How does a binder grip a surface where charged and greasy groups sit side by side? This site on the lysozyme inhibitor LprI N-terminal domain-containing protein of Methyloceanibacter methanicus mixes arginines and aspartates with nonpolar side chains and tyrosine rings. Covering the nonpolar parts is favorable, but any charge buried along the way needs a partner.

The target sequence: MLIVAWLLSLSVLSANADPEDGPDRLEAANKVIKKKSEELRTRCLENPDIYLPSDAPDYLQGELYERFCWCYGVNSARMGMAELIRKGADGVKSVRTADRYAHAKCYQQAVELGKQQ

The starting binder, a 125-residue nanobody: DVQLVESGGGLVNPGGSLRLSCAASGRTSSIYVMGWFRQAPGKEREFVVAIYNRGSTIDAVSLEGRFTISRDNAKNTVYLQINSLRPEDTAVYYCASIDFFYTGERVREDDIDYWGQGTLVTVSS

The two are predicted to dock like this:
């Protein structure tokens, strides 16, 4: 998944970029992804009532919840950016789907990690 | 599947209050958001208010806080308190739910997974 997102970013940059501008465009894309990831993570950290289902295990709190929000922010930002780059304005619905997938993936990972503690 | 059943509609006087209920049954553990839409005669269905399963709410700005949603998770039921009723609040009110892993801050009709049958609220003029 992450490798595909990185390849899509490089592919878009390569399609319309001067080779000498390649590293600058990749750095710019990564900066946008990092900023979006931080925004999503912060919203997640501040809003457990939105980001946890009502049947979430009690252990999903503290450091484990923080790890969940970090996973979610990074995955949603990367996958969402990849969809926007690939589809442009038509990618808005795909960004919403990517966000739900990142949320579900990271939630399942956090639940499983907590069972092992 | 989820079934949503509304109740509490009826005829009310302007300035009055009404409480609608929506009971969910079926696969209720998958419900992430419950909320209300309404459809006035000759108009498109519009969002009113919604509540996440842990209590955070999403309100339509144009309704000026006259609509309050609450949730009883033990009963899988949400309530809509409508205060200071006006004739323009006359509409069919629909309960709606959204399944798993919804984090959006705006609820659109396209986001809804299940709809109730609707309950009519008539505010006399």
């Amino acid at each position: 998944m992450l490798i595909v997102a990185w390849l899509l970013s490089l592919s878009v940059l390569s399609a319309n970029a001067d080779p000498e501008d390649g590293p600058d465009r990749l750095e710019a894309a990564n900066k946008v992804i990092k900023k979006k990831s931080e925004e999503l993570r912060t919203r997640c950290l501040e809003n457990p009532d939105i980001y946890l289902p009502s049947d979430a295990p009690d252990y999903l709190q503290g450091e484990l919840y923080e790890r969940f929000c970090w996973c979610y922010g990074v995955n949603s930002a990367r996958m969402g950016m990849a969809e926007l780059i690939r589809k442009g304005a038509d990618g808005v619905k795909s960004v919403r789907t990517a966000d739900r997938y990142a949320h579900a993936k990271c939630y399942q990972q956090a639940v499983e990690l907590g069972k092992q503690q | 599947d989820v079934q949503l059943v509304e109740s509490g509609g009826g005829l009310v006087n302007p300035g009055g209050s009404l409480r609608l209920s929506c009971a969910a049954s079926g696969r209720t553990s998958s419900i992430y958001v419950m909320g209300w839409f309404r459809q006035a005669p000759g108009k498109e269905r519009e969002f009113v208010v919604a509540i996440y399963n842990r209590g955070s709410t999403i309100d339509a700005v144009s309704l000026e806080g006259r609509f309050t949603i609450s949730r009883d998770n033990a009963k899988n039921t949400v309530y809509l308190q409508i205060n200071s009723l006006r004739p323009e609040d006359t509409a069919v009110y629909y309960c709606a739910s959204i399944d798993f892993f919804y984090t959006g801050e705006r609820v659109r009709e396209d986001d809804i997974d299940y709809w109730g049958q609707g309950t009519l609220v008539t505010v006399s003029s």

Numbering runs sequentially along each chain, with no antibody scheme. Nothing here is measured in a lab: every structure and outcome is a computed prediction. Each variant is built on the baseline, the best design so far, and compared with it. Edits always refer to the binder.

## Variant 1

What follows from N53R in CDR2 with F101I/Y102K in CDR3?

Predicted binding is much weaker, with no reliable placement of the binder. In the baseline, binder N53 rests on target S54, and binder Y102 only grazes the target. Binder F101 lies against target H103, A104 and Y107. Isoleucine may cover that surface poorly, and lysine adds positive charge near target R100, but these effects cannot be separated.

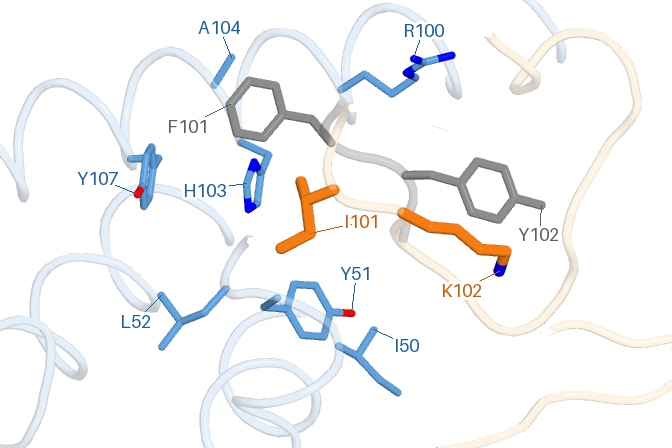
F101I/Y102K near target R100, H103 and Y107, with old side chains in gray, new ones in orange and target residues in blue. Here and below, any dashes link polar atoms that lie close in one sampled model; the text follows the consensus of the predictions, so the two can differ.

## Variant 2

How does R54S/T103I fare?

It ranks far worse, and its position on the target is uncertain. Binder R54, in CDR2, lies along target D49, L52 and S54 and hydrogen-bonds to the backbone of target P53. Binder T103, in CDR3, hydrogen-bonds to target D99. Serine lacks arginine's reach and isoleucine lacks threonine's hydroxyl, so either edit could contribute.

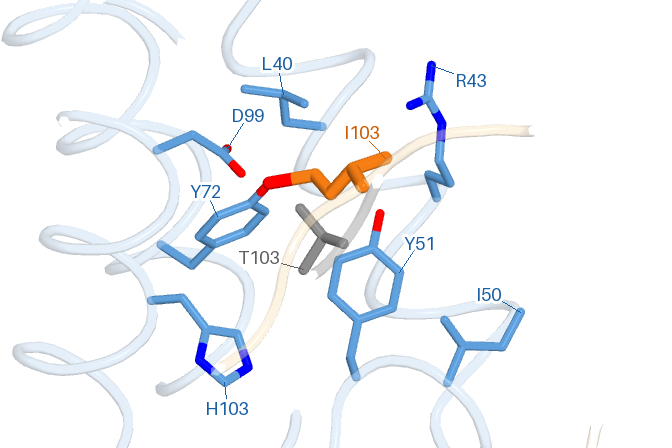
T103I among target Y51, D99 and H103.

## Variant 3

What about S29K/Y52M/D99S, with an edit in each CDR?

This variant falls far behind in the prediction, without a dependable bound structure. Binder S29 has no lasting contact to lose, and binder D99 bonds to target R100 through its backbone. Binder Y52 leans on target I50. Losing that ring, or an acid near an arginine-rich surface, might explain the drop.

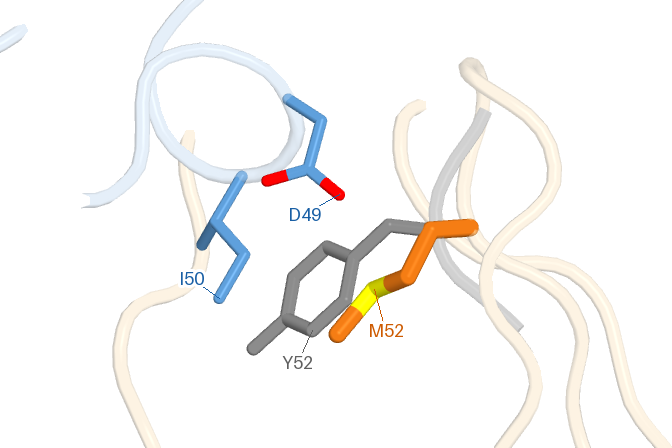
Y52M beside target D49 and I50.

## Variant 4

What happens with Y32I/R54H?

The result is expected to be a much weaker binder, and no trustworthy pose emerges. Binder Y32, in CDR1, hydrogen-bonds to the backbone of target I50 and L52 and covers target L52 and P53. Isoleucine's side chain cannot make such bonds, and histidine is shorter than arginine and usually neutral. Both edits plausibly loosen the hold on the same stretch of target.

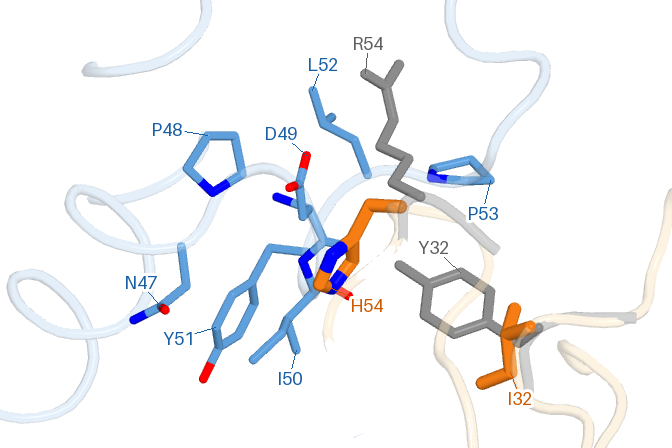
Y32I/R54H overlaid on the earlier design's pose, near target D49, I50, L52 and P53.

## Variant 5

Where does F101L/Y102I/D111L leave the design?

It ranks far worse, with no settled binding mode. These CDR3 edits remove two aromatic rings and the acid, binder D111, that forms a salt bridge with target R96. Aliphatic side chains cannot offset the target's positive charge, a possible cause alongside the loss of the binder's F101 ring.

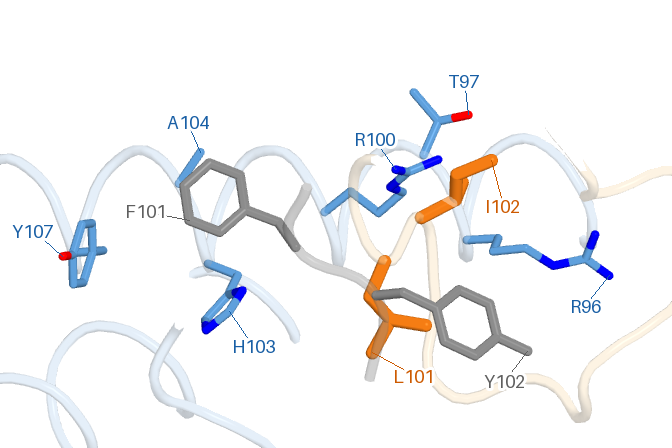
F101L/Y102I overlaid on the earlier design's pose, near target R100, H103 and Y107.

## Variant 6

What does Y32W/T103P/G104W do?

Predicted binding is stronger, and this becomes the baseline. Binder W32 keeps the hydrogen bond to the target's I50 backbone and gives up the one to L52, while extending its packing to target Y51 and H103. Binder P103 stays against target Y51 but loses threonine's contacts with target D99 and H103. Where glycine made no steady contact, binder W104 lies on target R96, D99 and R100.

Elsewhere, binder S56 gains a hydrogen bond to target D49, and binder D99 loses its backbone bond to target R100. Broader aromatic coverage and a stiffer CDR3 may outweigh the lost bonds, though no single edit can take the credit.

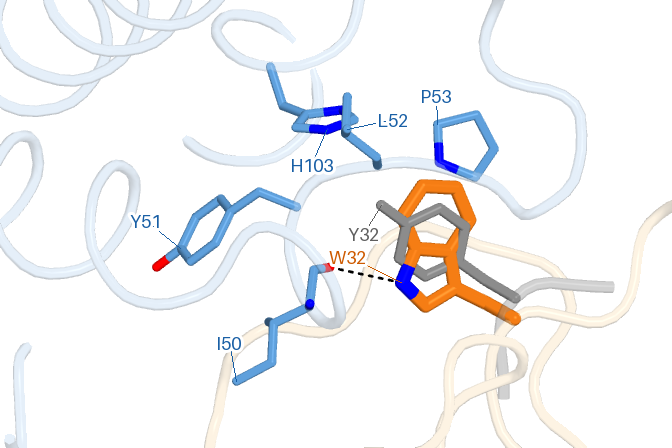
Y32W against target I50, Y51, L52, P53 and H103.

## Variant 7

How does R54H/F100Y compare?

It comes out far behind in the prediction. In this baseline, binder R54 forms a salt bridge with target D49. Histidine touches target D49 and I50 but loses both that bridge and the bond to the target's P53 backbone. Neighboring binder residues Y52 and N53 also lose their contacts.

Binder F100 simply rests on target R100, whereas tyrosine hydrogen-bonds to target R100, H103 and A104. Binder D113 also gains a salt bridge to target R100. These gains in CDR3 apparently fail to repay the losses in CDR2.

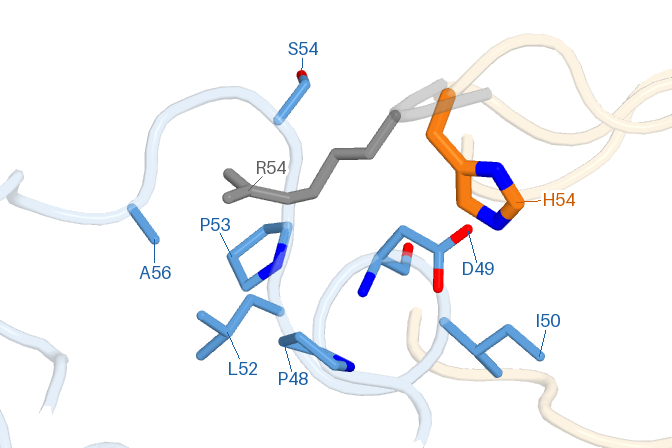
R54H near target D49, I50, L52 and P53.

## Variant 8

What does N53R do alone?

Predicted binding is essentially unchanged, so the baseline stays. Binder R53 rests on target S54 just as asparagine does, and its charge finds no partner. Its tolerance here suggests that the CDR3 edits cause the drop in variant 1, although the baseline differs.

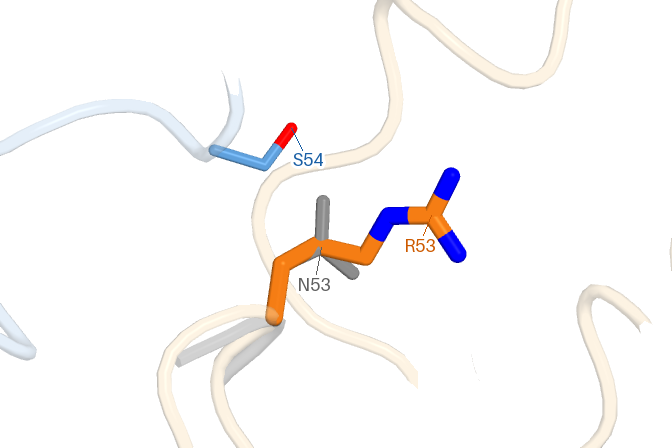
N53R next to target S54.

## Variant 9

What is the effect of R54G/G55A/F101M?

Predicted binding is far weaker, and the binder cannot be placed with confidence. Glycine removes the whole side chain of binder R54, while alanine adds a methyl at binder position 55, which skims target D49. Binder F101 now nestles among target Y51, Y72, R100 and H103, where flexible methionine may be a poor substitute for a flat ring.

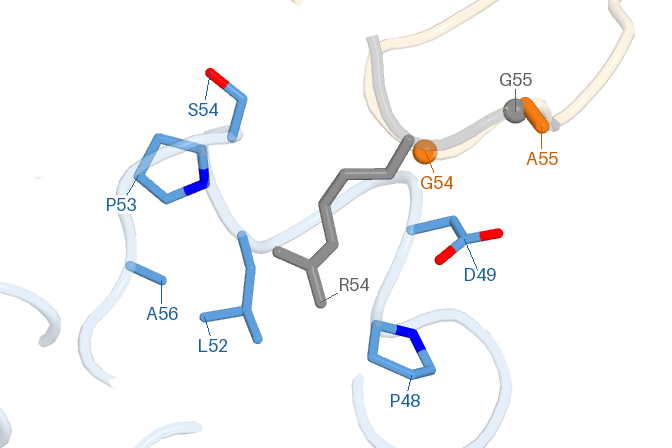
R54G/G55A overlaid on the earlier design's pose, near target D49, L52 and P53.

## Variant 10

How does N53W/F100P/R108F rank?

It ranks far worse. Binder W53 and P100 keep their predecessors' partners, target S54 and R100 respectively. Binder F108 replaces a like-charge approach to target R96 with packing against target R96 and I3. Binder W104 leaves target R100 and picks up target L2 and W6. Proline may distort CDR3, but the contacts do not clearly explain so large a drop.

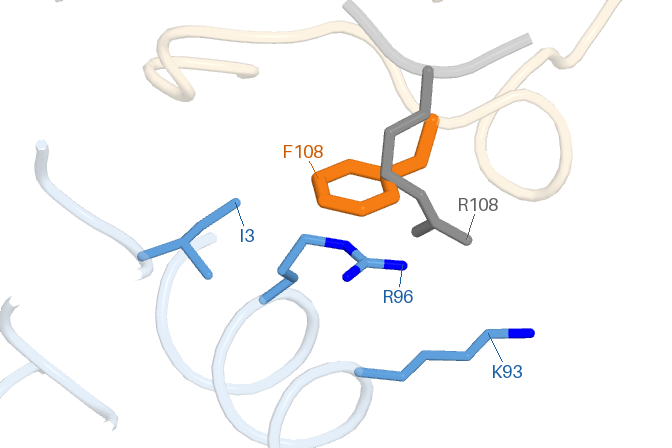
R108F near target I3, K93 and R96.

## Variant 11

What comes of S56R/P103L/R108G?

A much weaker binder is expected. Binder R56 replaces serine's hydrogen bond to target D49 with a salt bridge and reaches target N47 and I50, but binder R54 loses its own bridge to that acid. The two arginines may be competing.

Binder L103 only brushes target Y51, where proline sits firmly, and binder F101 slips off target Y72 and R100. Binder G108 removes the like charge near target R96 but makes no lasting contact.

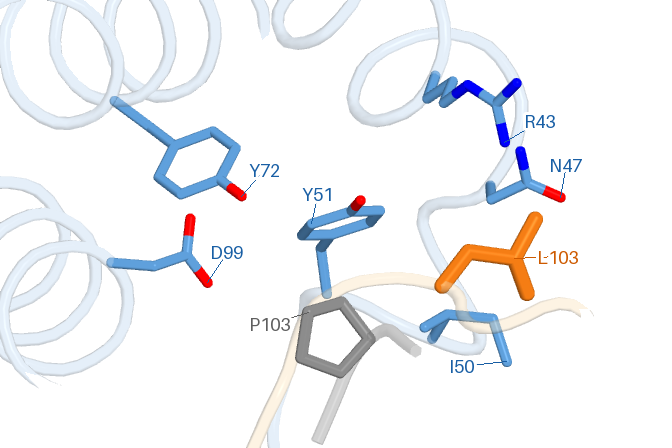
P103L near target R43, I50 and Y51.

## Variant 12

What does R54T do by itself?

It falls far behind in the prediction, leaving no credible pose. Threonine is uncharged and probably too short to span target D49, L52 and the P53 backbone. This isolated edit shows how much the prediction depends on binder R54, and its loss could suffice to explain variants 2, 4, 7 and 9.

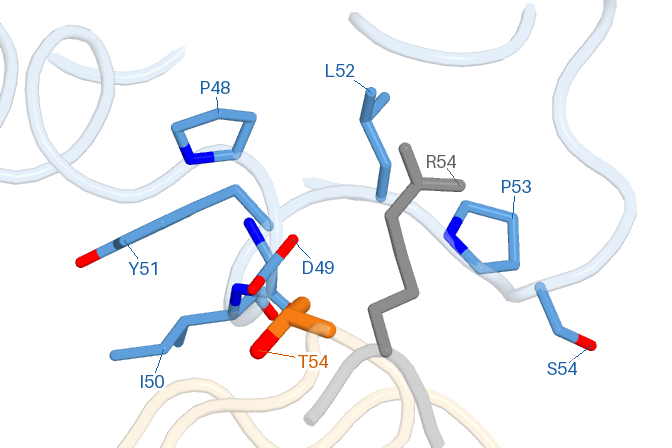
R54T overlaid on the earlier design's pose, near target D49, L52 and P53.

## Variant 13

How does W104Y change things?

The variant is expected to be a stronger binder and becomes the baseline. Binder Y104 stays against target R96 and hydrogen-bonds to target D99, which tryptophan merely presses against. Packing on target R100 is lost, as is the bond from binder S56 to target D49. Tyrosine probably suits this spot by offering a ring to the arginine and a hydroxyl to the acid.

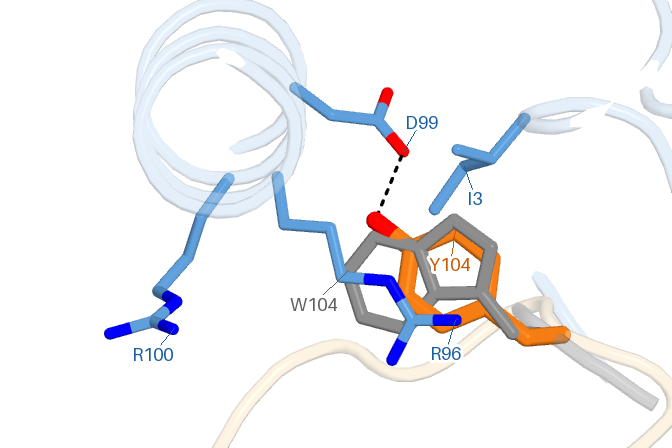
W104Y beside target R96, D99 and R100.

## Variant 14

What follows from R54V/P103N?

Predicted binding is much weaker, with no well-defined complex. Valine cannot supply the salt bridge or hydrogen bond of binder R54, which may be explanation enough. Asparagine also removes the proline ring resting on target Y51, at an unknown cost.

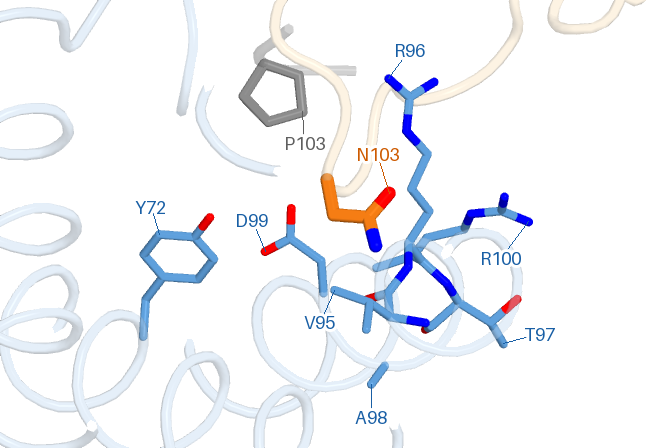
P103N overlaid on the earlier design's pose, near target Y72, R96, D99 and R100.

## Variant 15

How does F100Q/F101L/Y104R perform?

It ranks far worse, and the pose is unresolved. Three CDR3 rings go at once: binder F100 on target R100, binder F101 in its largely aromatic niche, and binder Y104 on target R96. The new arginine could pair with target D99 but risks repulsion from target R96. Which edit matters most is unclear.

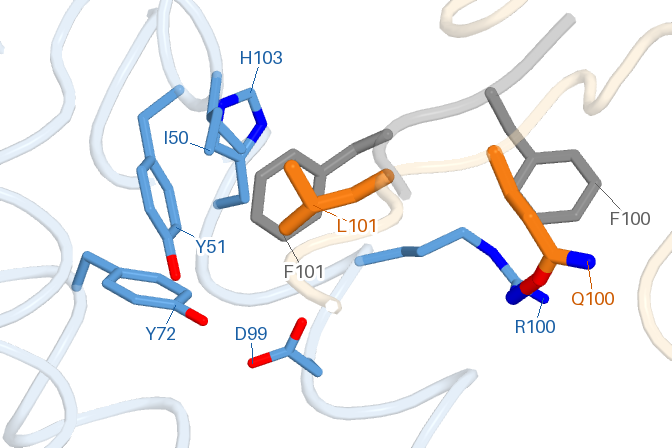
F100Q/F101L near target Y51, Y72, R100 and H103.

## Variant 16

What does N53R/F100N bring?

It comes out ahead in the prediction and becomes the baseline. Binder R53 still touches target S54, binder N100 still touches target R100, and binder W32 loses its contact with target Y51. These contacts do not explain the gain. Since N53R alone is neutral on an earlier baseline, F100N is the likelier source, perhaps because a small polar group suits the arginine's surroundings, but it is not tested alone.

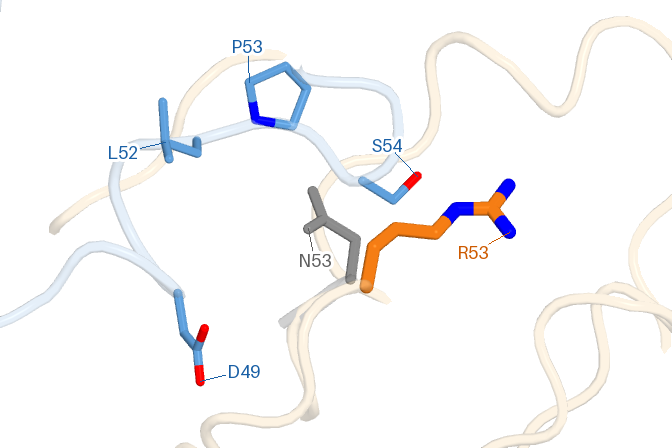
N53R near target D49, L52, P53 and S54.

## Variant 17

What happens with N100Y?

Predicted binding is weaker, and the baseline stays. Binder Y100 lies on target R100 as asparagine does, without the hydrogen bonds it makes in variant 7. The extra bulk gains no new partner, which fits a preference for asparagine over a ring here, though the contacts do not reveal why.

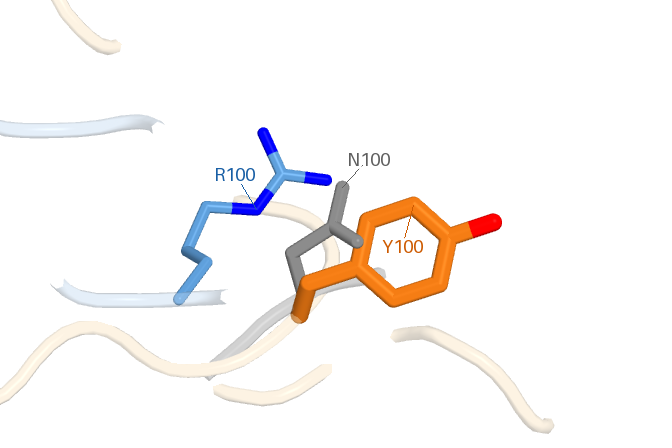
N100Y beside target R100.

## What this target wants

The best design is variant 16, which differs from the start by Y32W/N53R/F100N/T103P/G104Y. It ranks far better than the starting nanobody, and its predicted interface is confident.

Its sequence: DVQLVESGGGLVNPGGSLRLSCAASGRTSSIWVMGWFRQAPGKEREFVVAIYRRGSTIDAVSLEGRFTISRDNAKNTVYLQINSLRPEDTAVYYCASIDNFYPYERVREDDIDYWGQGTLVTVSS

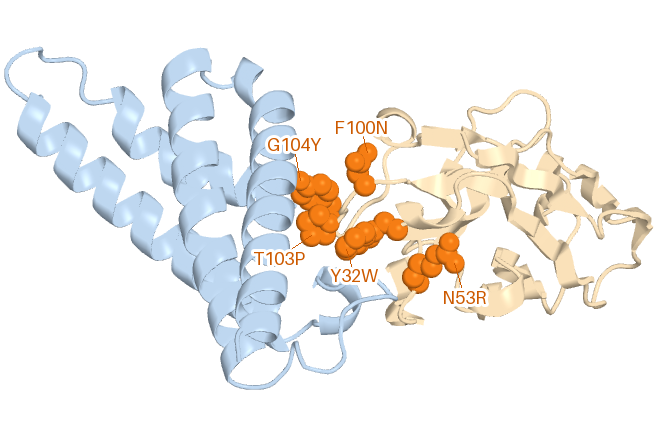
The whole final complex, with the target in pale blue, the binder in pale orange and side chains that differ from the start as orange spheres.

Along target residues D49 to S54, the predictions favor arginine at binder position 54 above all, pairing with target D49 and bonding to the target's P53 backbone. Binder W32 covers target L52, P53 and H103 and bonds to the target's I50 backbone, while binder Y52 rests on target I50. Binder position 53 accepts asparagine or arginine.

In CDR3, the predictions favor tyrosine at 104 to meet target R96 and D99, and asparagine over tyrosine at 100. Binder F101 sits among target Y51, Y72, R100 and H103. Binder P103 rests on target Y51, with a backbone hydrogen bond to target R43, and binder D111 pairs with target R96. The case for W32, Y52, F101, P103 and D111 rests only on combined edits.

The predictions argue most clearly against shortening or neutralizing binder R54. More tentatively, they disfavor nonaromatic replacements for binder F101 and a second arginine competing for target D49. Binder R108 remains near the like charge of target R96, yet both variants that remove it rank far worse, so relieving an apparent repulsion does not guarantee a predicted gain.